Engineer: A phenylalanine surrounded by acidic loop residues marks this site on an SH3 domain-containing protein from leotiomyceta. The binder is a nanobody, and both chains are numbered sequentially.

Target: MATPGDILVVVHEFQARSPDELTLARGERIELIESDQEFGDGWYLGRNIETNDSGLFPEGTQQPPPPPSC

Starting nanobody: QVQLVESGGGSVQAGGSLRLSCAASGNILSFHRMGWFRQGPGKEREGVASIAPYDGSTYYTDSVKGRFTISQDNAKNTIYLQMNSLKPEDTAMYFCAGKRVVLDSYGQPRLSVYWGRGTQVTVSS

Backbone model:
Amino acid sequence: MATPGDILVVVHEFQARSPDELTLARGERIELIESDQEFGDGWYLGRNIETNDSGLFPEGTQQPPPPPSC
Amino acid sequence: QVQLVESGGGSVQAGGSLRLSCAASGNILSFHRMGWFRQGPGKEREGVASIAPYDGSTYYTDSVKGRFTISQDNAKNTIYLQMNSLKPEDTAMYFCAGKRVVLDSYGQPRLSVYWGRGTQVTVSS
Repeated sequence: MATPGDILVVVHEFQARSPDELTLARGERIELIESDQEFGDGWYLGRNIETNDSGLFPEGTQQPPPPPSC
Repeated sequence: QVQLVESGGGSVQAGGSLRLSCAASGNILSFHRMGWFRQGPGKEREGVASIAPYDGSTYYTDSVKGRFTISQDNAKNTIYLQMNSLKPEDTAMYFCAGKRVVLDSYGQPRLSVYWGRGTQVTVSS
């Protein structure tokens, strides 16, 4: 589960389709600003730390932390 | 400040239909997503249906797929929820909501969610 301030790595491309959305390219690093707890529809608000652009992007386009190794 | 006003709630027998409306005081194209939520007796609030006004894409929770249809009328700044084949378990207070990205007083982006007051839907068997 991502929390505000987490740095996420993009694993699936996403092309913004509206002014509020953030385009993601694979390998980019995104700082999570807020998760959408109210709608629960799988969108995050974040900022690309390289370009300083911000916007909404779909959950699942970024890499979650890896599970613990056994 | 954007105001959202729901209408169209009421009482209906199972199998019946209702159409809810949510009129916005501003341009609905400013929202990333608008939608309908409901809270039944003794239950948590749940999402029902949503629409992205910019491109018209929709989402429905599984329990309403095929029975409910969300739509928009940009000229009236209104979204609708057509509820068909209603069941007693659809009984709830239905809320309209919209979310969008705004800048705070320091110029930083934040997610803002606006809620209506709700409209009651009661489905009797």

Analyst: That phenylalanine is the target's F39, near D36, E38 and D41. Another loop supplies D20 and E21, and the strands contribute W43, L45 and L56. Every structure and binding outcome here is computed, not measured.

Engineer: Is G98I with V101R, in the binder's CDR3, harmful or helpful?

Analyst: Very harmful, in the prediction, and no reliable complex emerges. In the parent, G98 grazes F39, while V101 rests against D20, L45 and L56 and hydrogen-bonds to D20 through its backbone. Either larger side chain could crowd the interface.

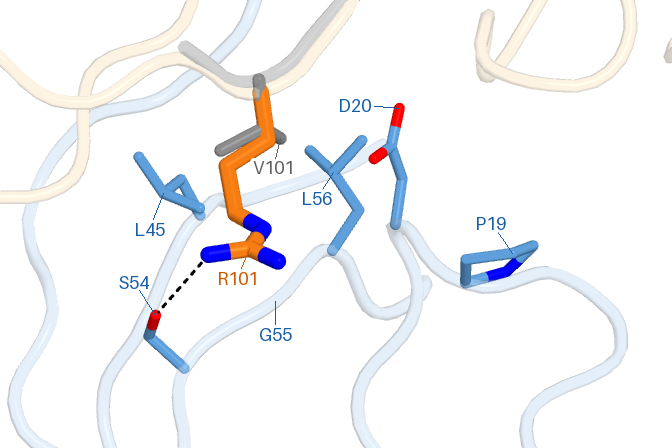
V101R near target D20, L45 and L56, with the old side chain gray, the new one orange and target residues blue. Throughout, dashed lines are the polar contacts of just the one model drawn; the discussion ignores those that don't recur across predictions.

Engineer: With CDR3 mutations K99R and S112K, would the binder hold more firmly?

Analyst: Yes, the predicted grip is firmer, and this candidate becomes the parent. R99 keeps lysine's contact with F39 and its salt bridges to D36 and D41. Position 112 makes no lasting contact either way, while binder L111 gains E34 and L45. Arginine's broad charged group may suit the aspartates, but this pair cannot separate the credit.

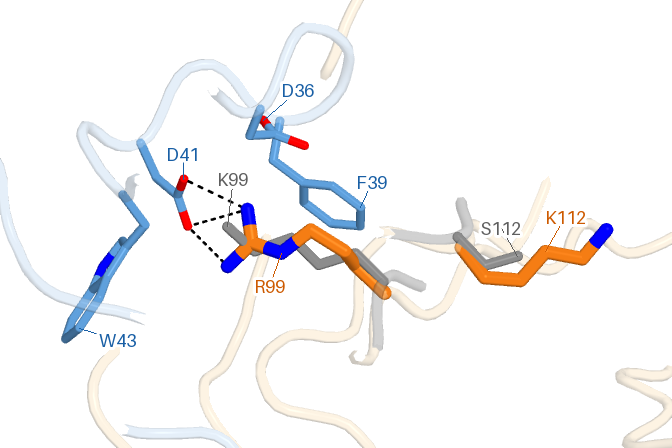
K99R and S112K, with target D36, F39, D41 and W43.

Engineer: Does R33W in CDR1 make a stronger or weaker binder?

Analyst: A far weaker one, as modelled. Tryptophan still meets F39, but a hydrogen bond replaces the D41 salt bridge. Binder F37 and R45 lose E38, and S50 loses F39, suggesting that the bulky ring displaces this target loop.

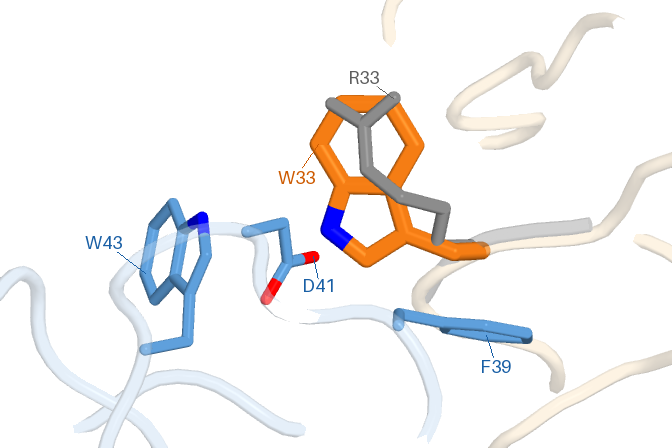
R33W beside target F39, D41 and W43.

Engineer: Does G35Y in CDR1, together with R99A, hurt or help?

Analyst: It is predicted to hurt badly, leaving no trustworthy pose. Alanine cannot replace R99's salt bridges to D36 and D41, and tyrosine adds a ring where G35 only brushes F39. Either could be responsible.

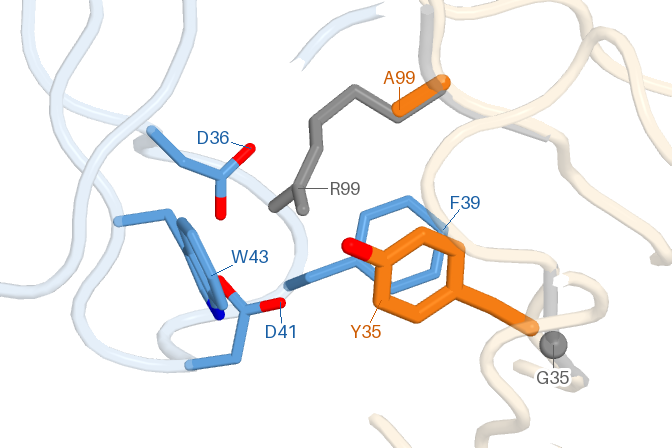
R99A and G35Y laid onto the parent's pose, with target D36, F39, D41 and W43.

Engineer: Would S50G in CDR2 tighten the hold?

Analyst: No, the computed hold is about the same, so the parent stays. Glycine gives up serine's F39 contact, and the binder's R33–D41 and R45–E38 salt bridges disappear. Binder V113 gains F39 and W115 hydrogen-bonds to E38, perhaps compensating.

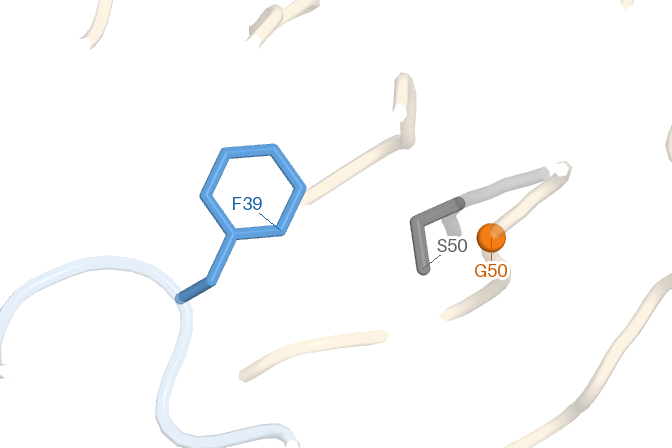
S50G beside target F39.

Engineer: Is the candidate with R33L and CDR3's V113T stronger or weaker?

Analyst: Neither; predicted binding is equivalent. Leucine keeps F39 but loses D41, and threonine lies against E38 as valine does. The salt bridge from position 33 looks dispensable.

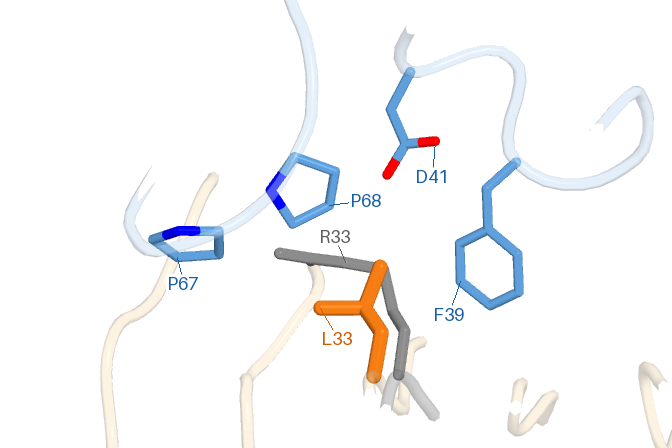
R33L near target F39 and D41.

Engineer: Are A97Y and Q108G in CDR3 harmful or helpful?

Analyst: Severely harmful to the modelled complex. Y97 touches F39 as alanine does, but binder R33 loses F39 and binder R45 loses its E38 salt bridge. Glycine also removes Q108's hydrogen bond to target R47. Crowding around F39 is plausible, though not isolated.

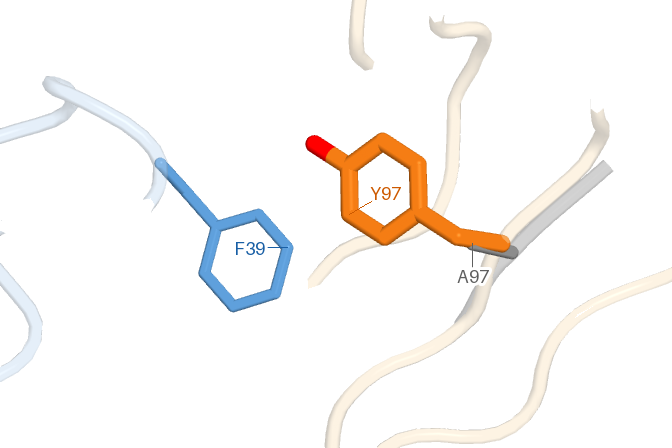
A97Y beside target F39.

Engineer: Would R99S with V113P give a firmer grip?

Analyst: No, a looser one is expected. Serine still touches F39 but loses the salt bridges to D36 and D41. Proline largely withdraws from E38, and binder L111 loses L45. Both the missing charge and a constrained backbone could contribute.

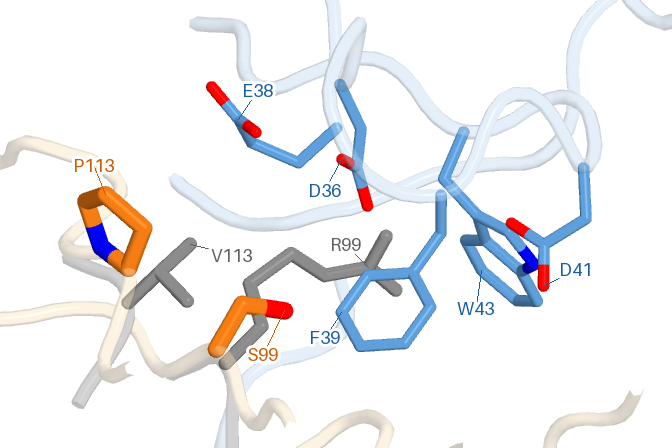
R99S and V113P, with target D36, E38, F39 and D41.

Engineer: Which describes CDR3's R110L with V113P, stronger or weaker?

Analyst: Much weaker, by prediction. Arginine only skims I33, E34 and L45, and leucine skims the last two. P113 has no stable contact, and L111 again loses L45. That recurring loss suggests proline distorts CDR3, although removing a positive charge near E34 may also matter.

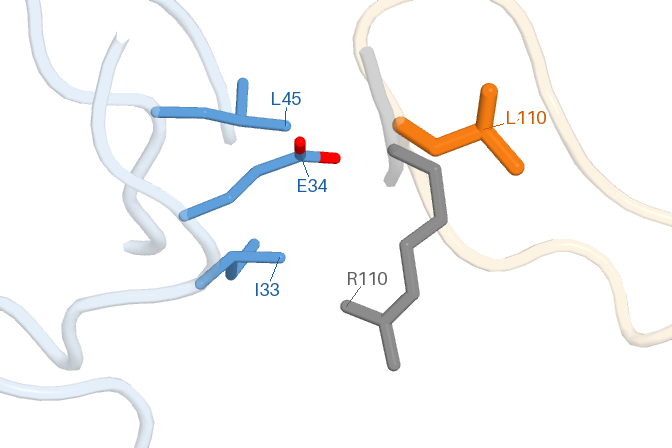
R110L near target I33, E34 and L45.

Engineer: Do A52Y and Y54H in CDR2 harm or help?

Analyst: They help predicted binding and are carried forward. A52 has no lasting contact, whereas Y52 lies against W43 and hydrogen-bonds to it. H54 keeps S18 and P19 but drops R17. Binder R99 also gains W43, while F37 loses E38 and S50 loses F39. Better coverage of the tryptophan is a likely reason, though neither mutation appears alone.

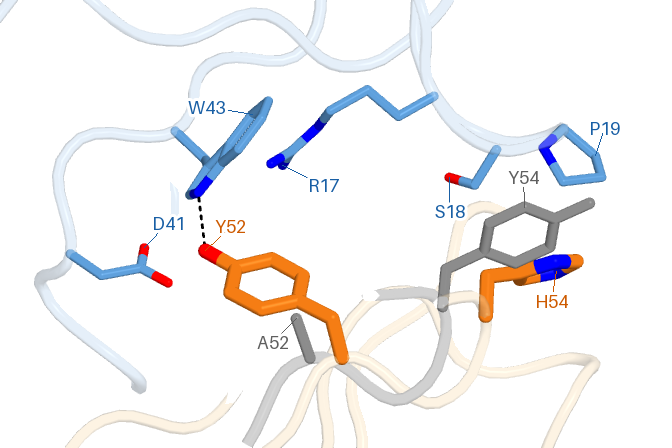
Y54H and A52Y, with target R17, S18, P19 and W43.

Engineer: With CDR1's H32R plus Y52Q, would the binder hold more firmly?

Analyst: No, far less firmly in the model, which finds no dependable arrangement. The parent's H32 nestles among D20, E21, W43 and L56, hydrogen-bonding to E21. Arginine may fit poorly there despite the nearby acids, and glutamine removes Y52's ring from W43.

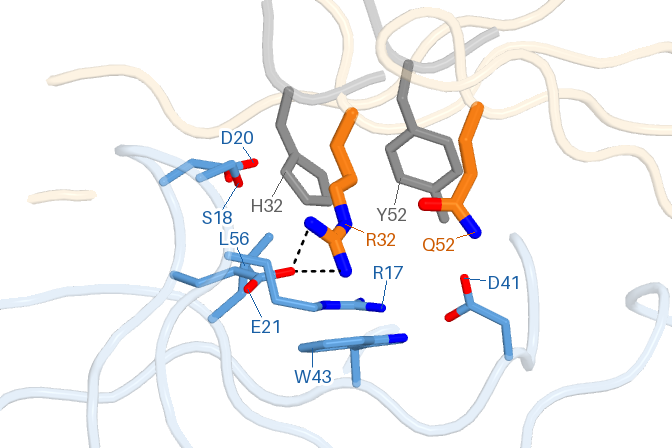
H32R and Y52Q, with target D20, E21, W43 and L56.

Engineer: Is the L111I candidate, changed in CDR3, stronger or weaker?

Analyst: Stronger in the prediction, making it the new parent. Isoleucine retains the backbone hydrogen bond to E34 and contacts with E34, D36, L45 and L56, then adds S35. Binder W115 gains a hydrogen bond to E38. Branching nearer the backbone probably suits pairing with this target strand.

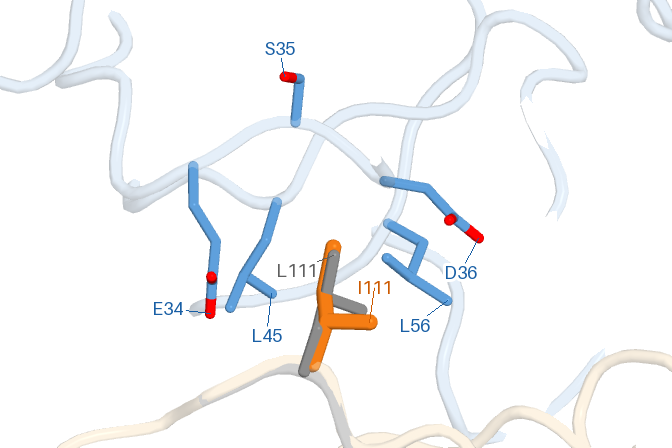
L111I with target E34, S35, D36, L45 and L56.

Engineer: Is Q108N harmful or helpful?

Analyst: Neither; it is computed to be roughly neutral, and Q108 stays. The shorter amide loses the hydrogen bond to target R47, so that bond apparently contributes little.

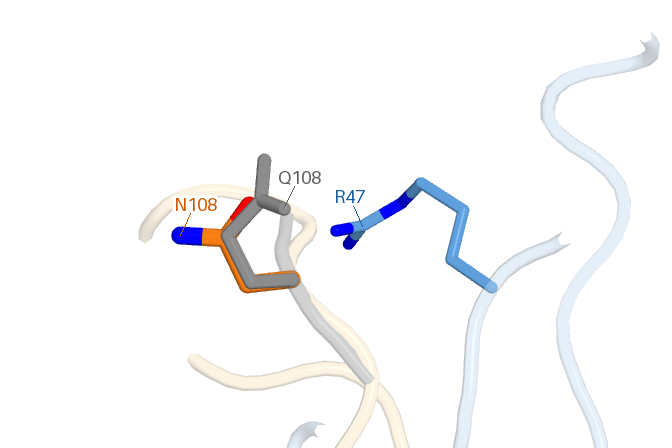
Q108N near target R47.

Engineer: Would going back to lysine with R99K tighten the hold?

Analyst: No, the predicted hold weakens. Lysine keeps F39 and the salt bridges to D36 and D41, but loses W43. Binder I111 loses S35, V113 loses F39 and W115 loses its E38 hydrogen bond, while F37 and R45 regain E38 and S50 regains F39. This isolates an advantage for arginine in this parent, plausibly because its flat tip also reaches the tryptophan.

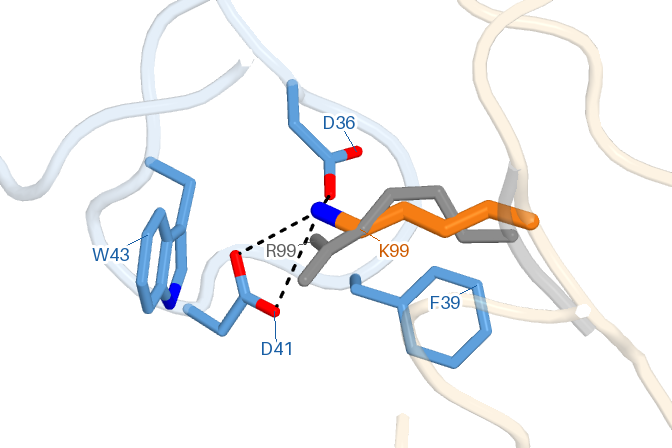
R99K with target D36, F39, D41 and W43.

Engineer: Does R33V make a stronger or weaker binder?

Analyst: Neither; the two are expected to bind alike, and R33 remains. Valine keeps F39 and gives up D41. Losing that salt bridge alone costs little, which points to bulk as tryptophan's problem.

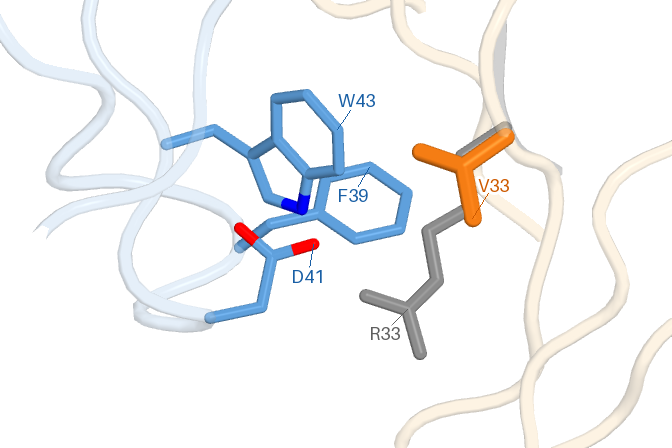
R33V beside target F39, D41 and W43.

Engineer: Does Y59F in CDR2 hurt or help?

Analyst: Neither, in the model. Neither ring makes a persistent target contact, so removing the hydroxyl breaks nothing at the interface.

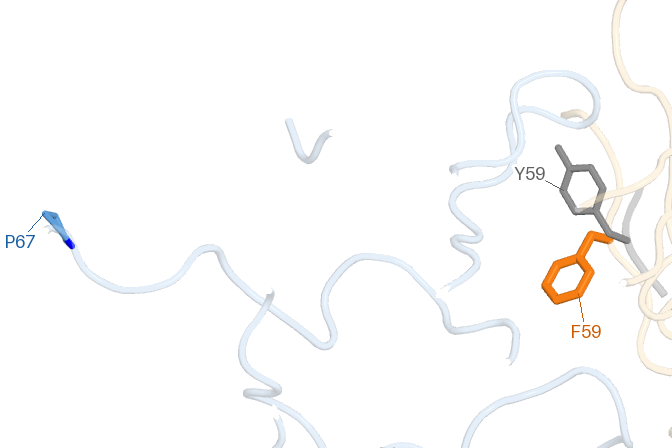
Y59F with target P67.

Engineer: Would R33L with A97I hold the target more firmly?

Analyst: No, less firmly, as predicted. L33 loses D41, and both new side chains touch F39. Since R33L is tolerated alongside V113T, suspicion falls on I97. The contacts show no clear cause, but isoleucine, like tyrosine, may be too large there.

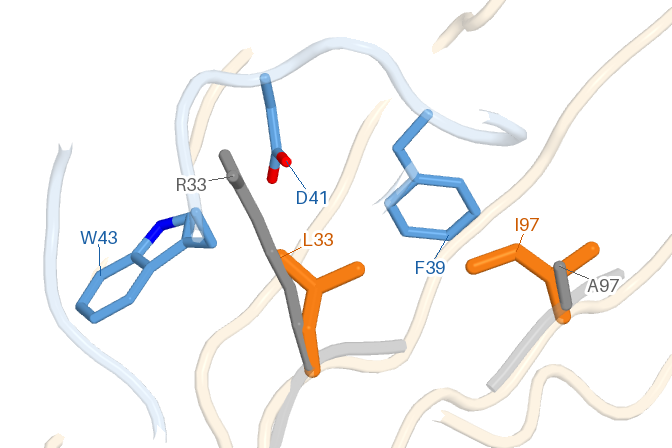
R33L and A97I, with target F39, D41 and W43.

Engineer: Is the candidate with R100G and R110D in CDR3 stronger or weaker?

Analyst: Weaker, computationally. Position 100 only grazes D20 either way, but D110 brings a negative charge close to E34. Binder V101 loses its backbone bond to D20 and I111 loses S35, although P109 gains L45. Repulsion and a floppier loop are both possible causes.

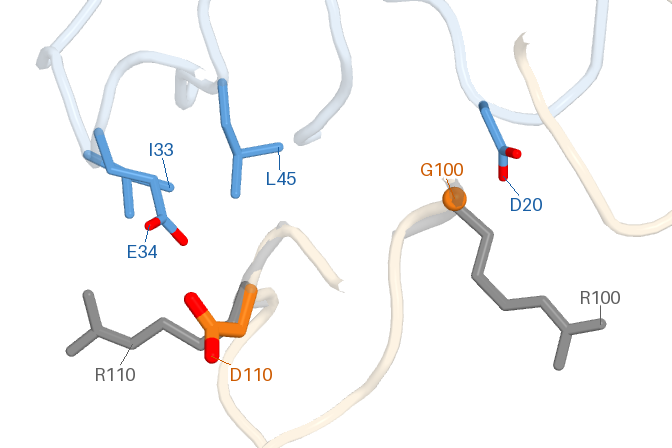
R110D and R100G, with target D20, I33, E34 and L45.

Engineer: Is Y59D harmful or helpful?

Analyst: Neither; predicted binding hardly moves. Like tyrosine, aspartate makes no lasting contact here, so its charge is probably too remote to matter.

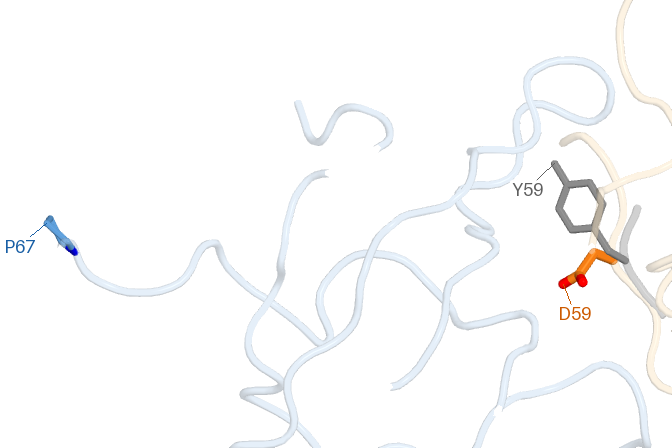
Y59D with target P67.

Engineer: Which design comes out best overall?

Analyst: The one carrying A52Y, Y54H, K99R, L111I and S112K. Its predicted binding is far better than the start's, and its modelled interface is confident.

Final nanobody: QVQLVESGGGSVQAGGSLRLSCAASGNILSFHRMGWFRQGPGKEREGVASIYPHDGSTYYTDSVKGRFTISQDNAKNTIYLQMNSLKPEDTAMYFCAGRRVVLDSYGQPRIKVYWGRGTQVTVSS

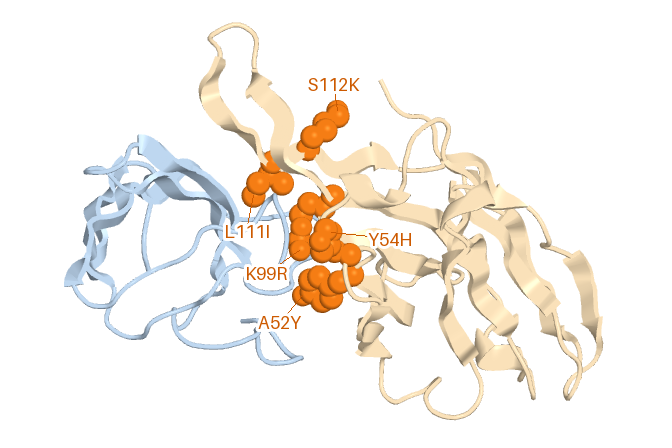
The final complex, with the target pale blue, the binder pale orange and side chains that differ from the start as orange spheres.

Engineer: What does this target want from a binder?

Analyst: The predictions favor arginine at binder position 99, bridging D36 and D41 while touching F39 and W43. They favor isoleucine at 111, its backbone bonded to E34 and its side chain against L45 and L56. Tyrosine at 52, covering W43, is favored together with histidine at 54. H32 and V101 engage the D20 loop and L56, and are worth keeping, although their replacements appear only in pairs.

Around target F39, the predictions favor room: small residues at binder 35, 97 and 98, and arginine or a modest aliphatic side chain at 33. Positions 50, 59 and 108 tolerate the changes tried. Avoid tryptophan at 33 and, on the evidence of paired mutations, bulk at 97, a short uncharged residue at 99, proline at 113 and an acid at 110 facing E34.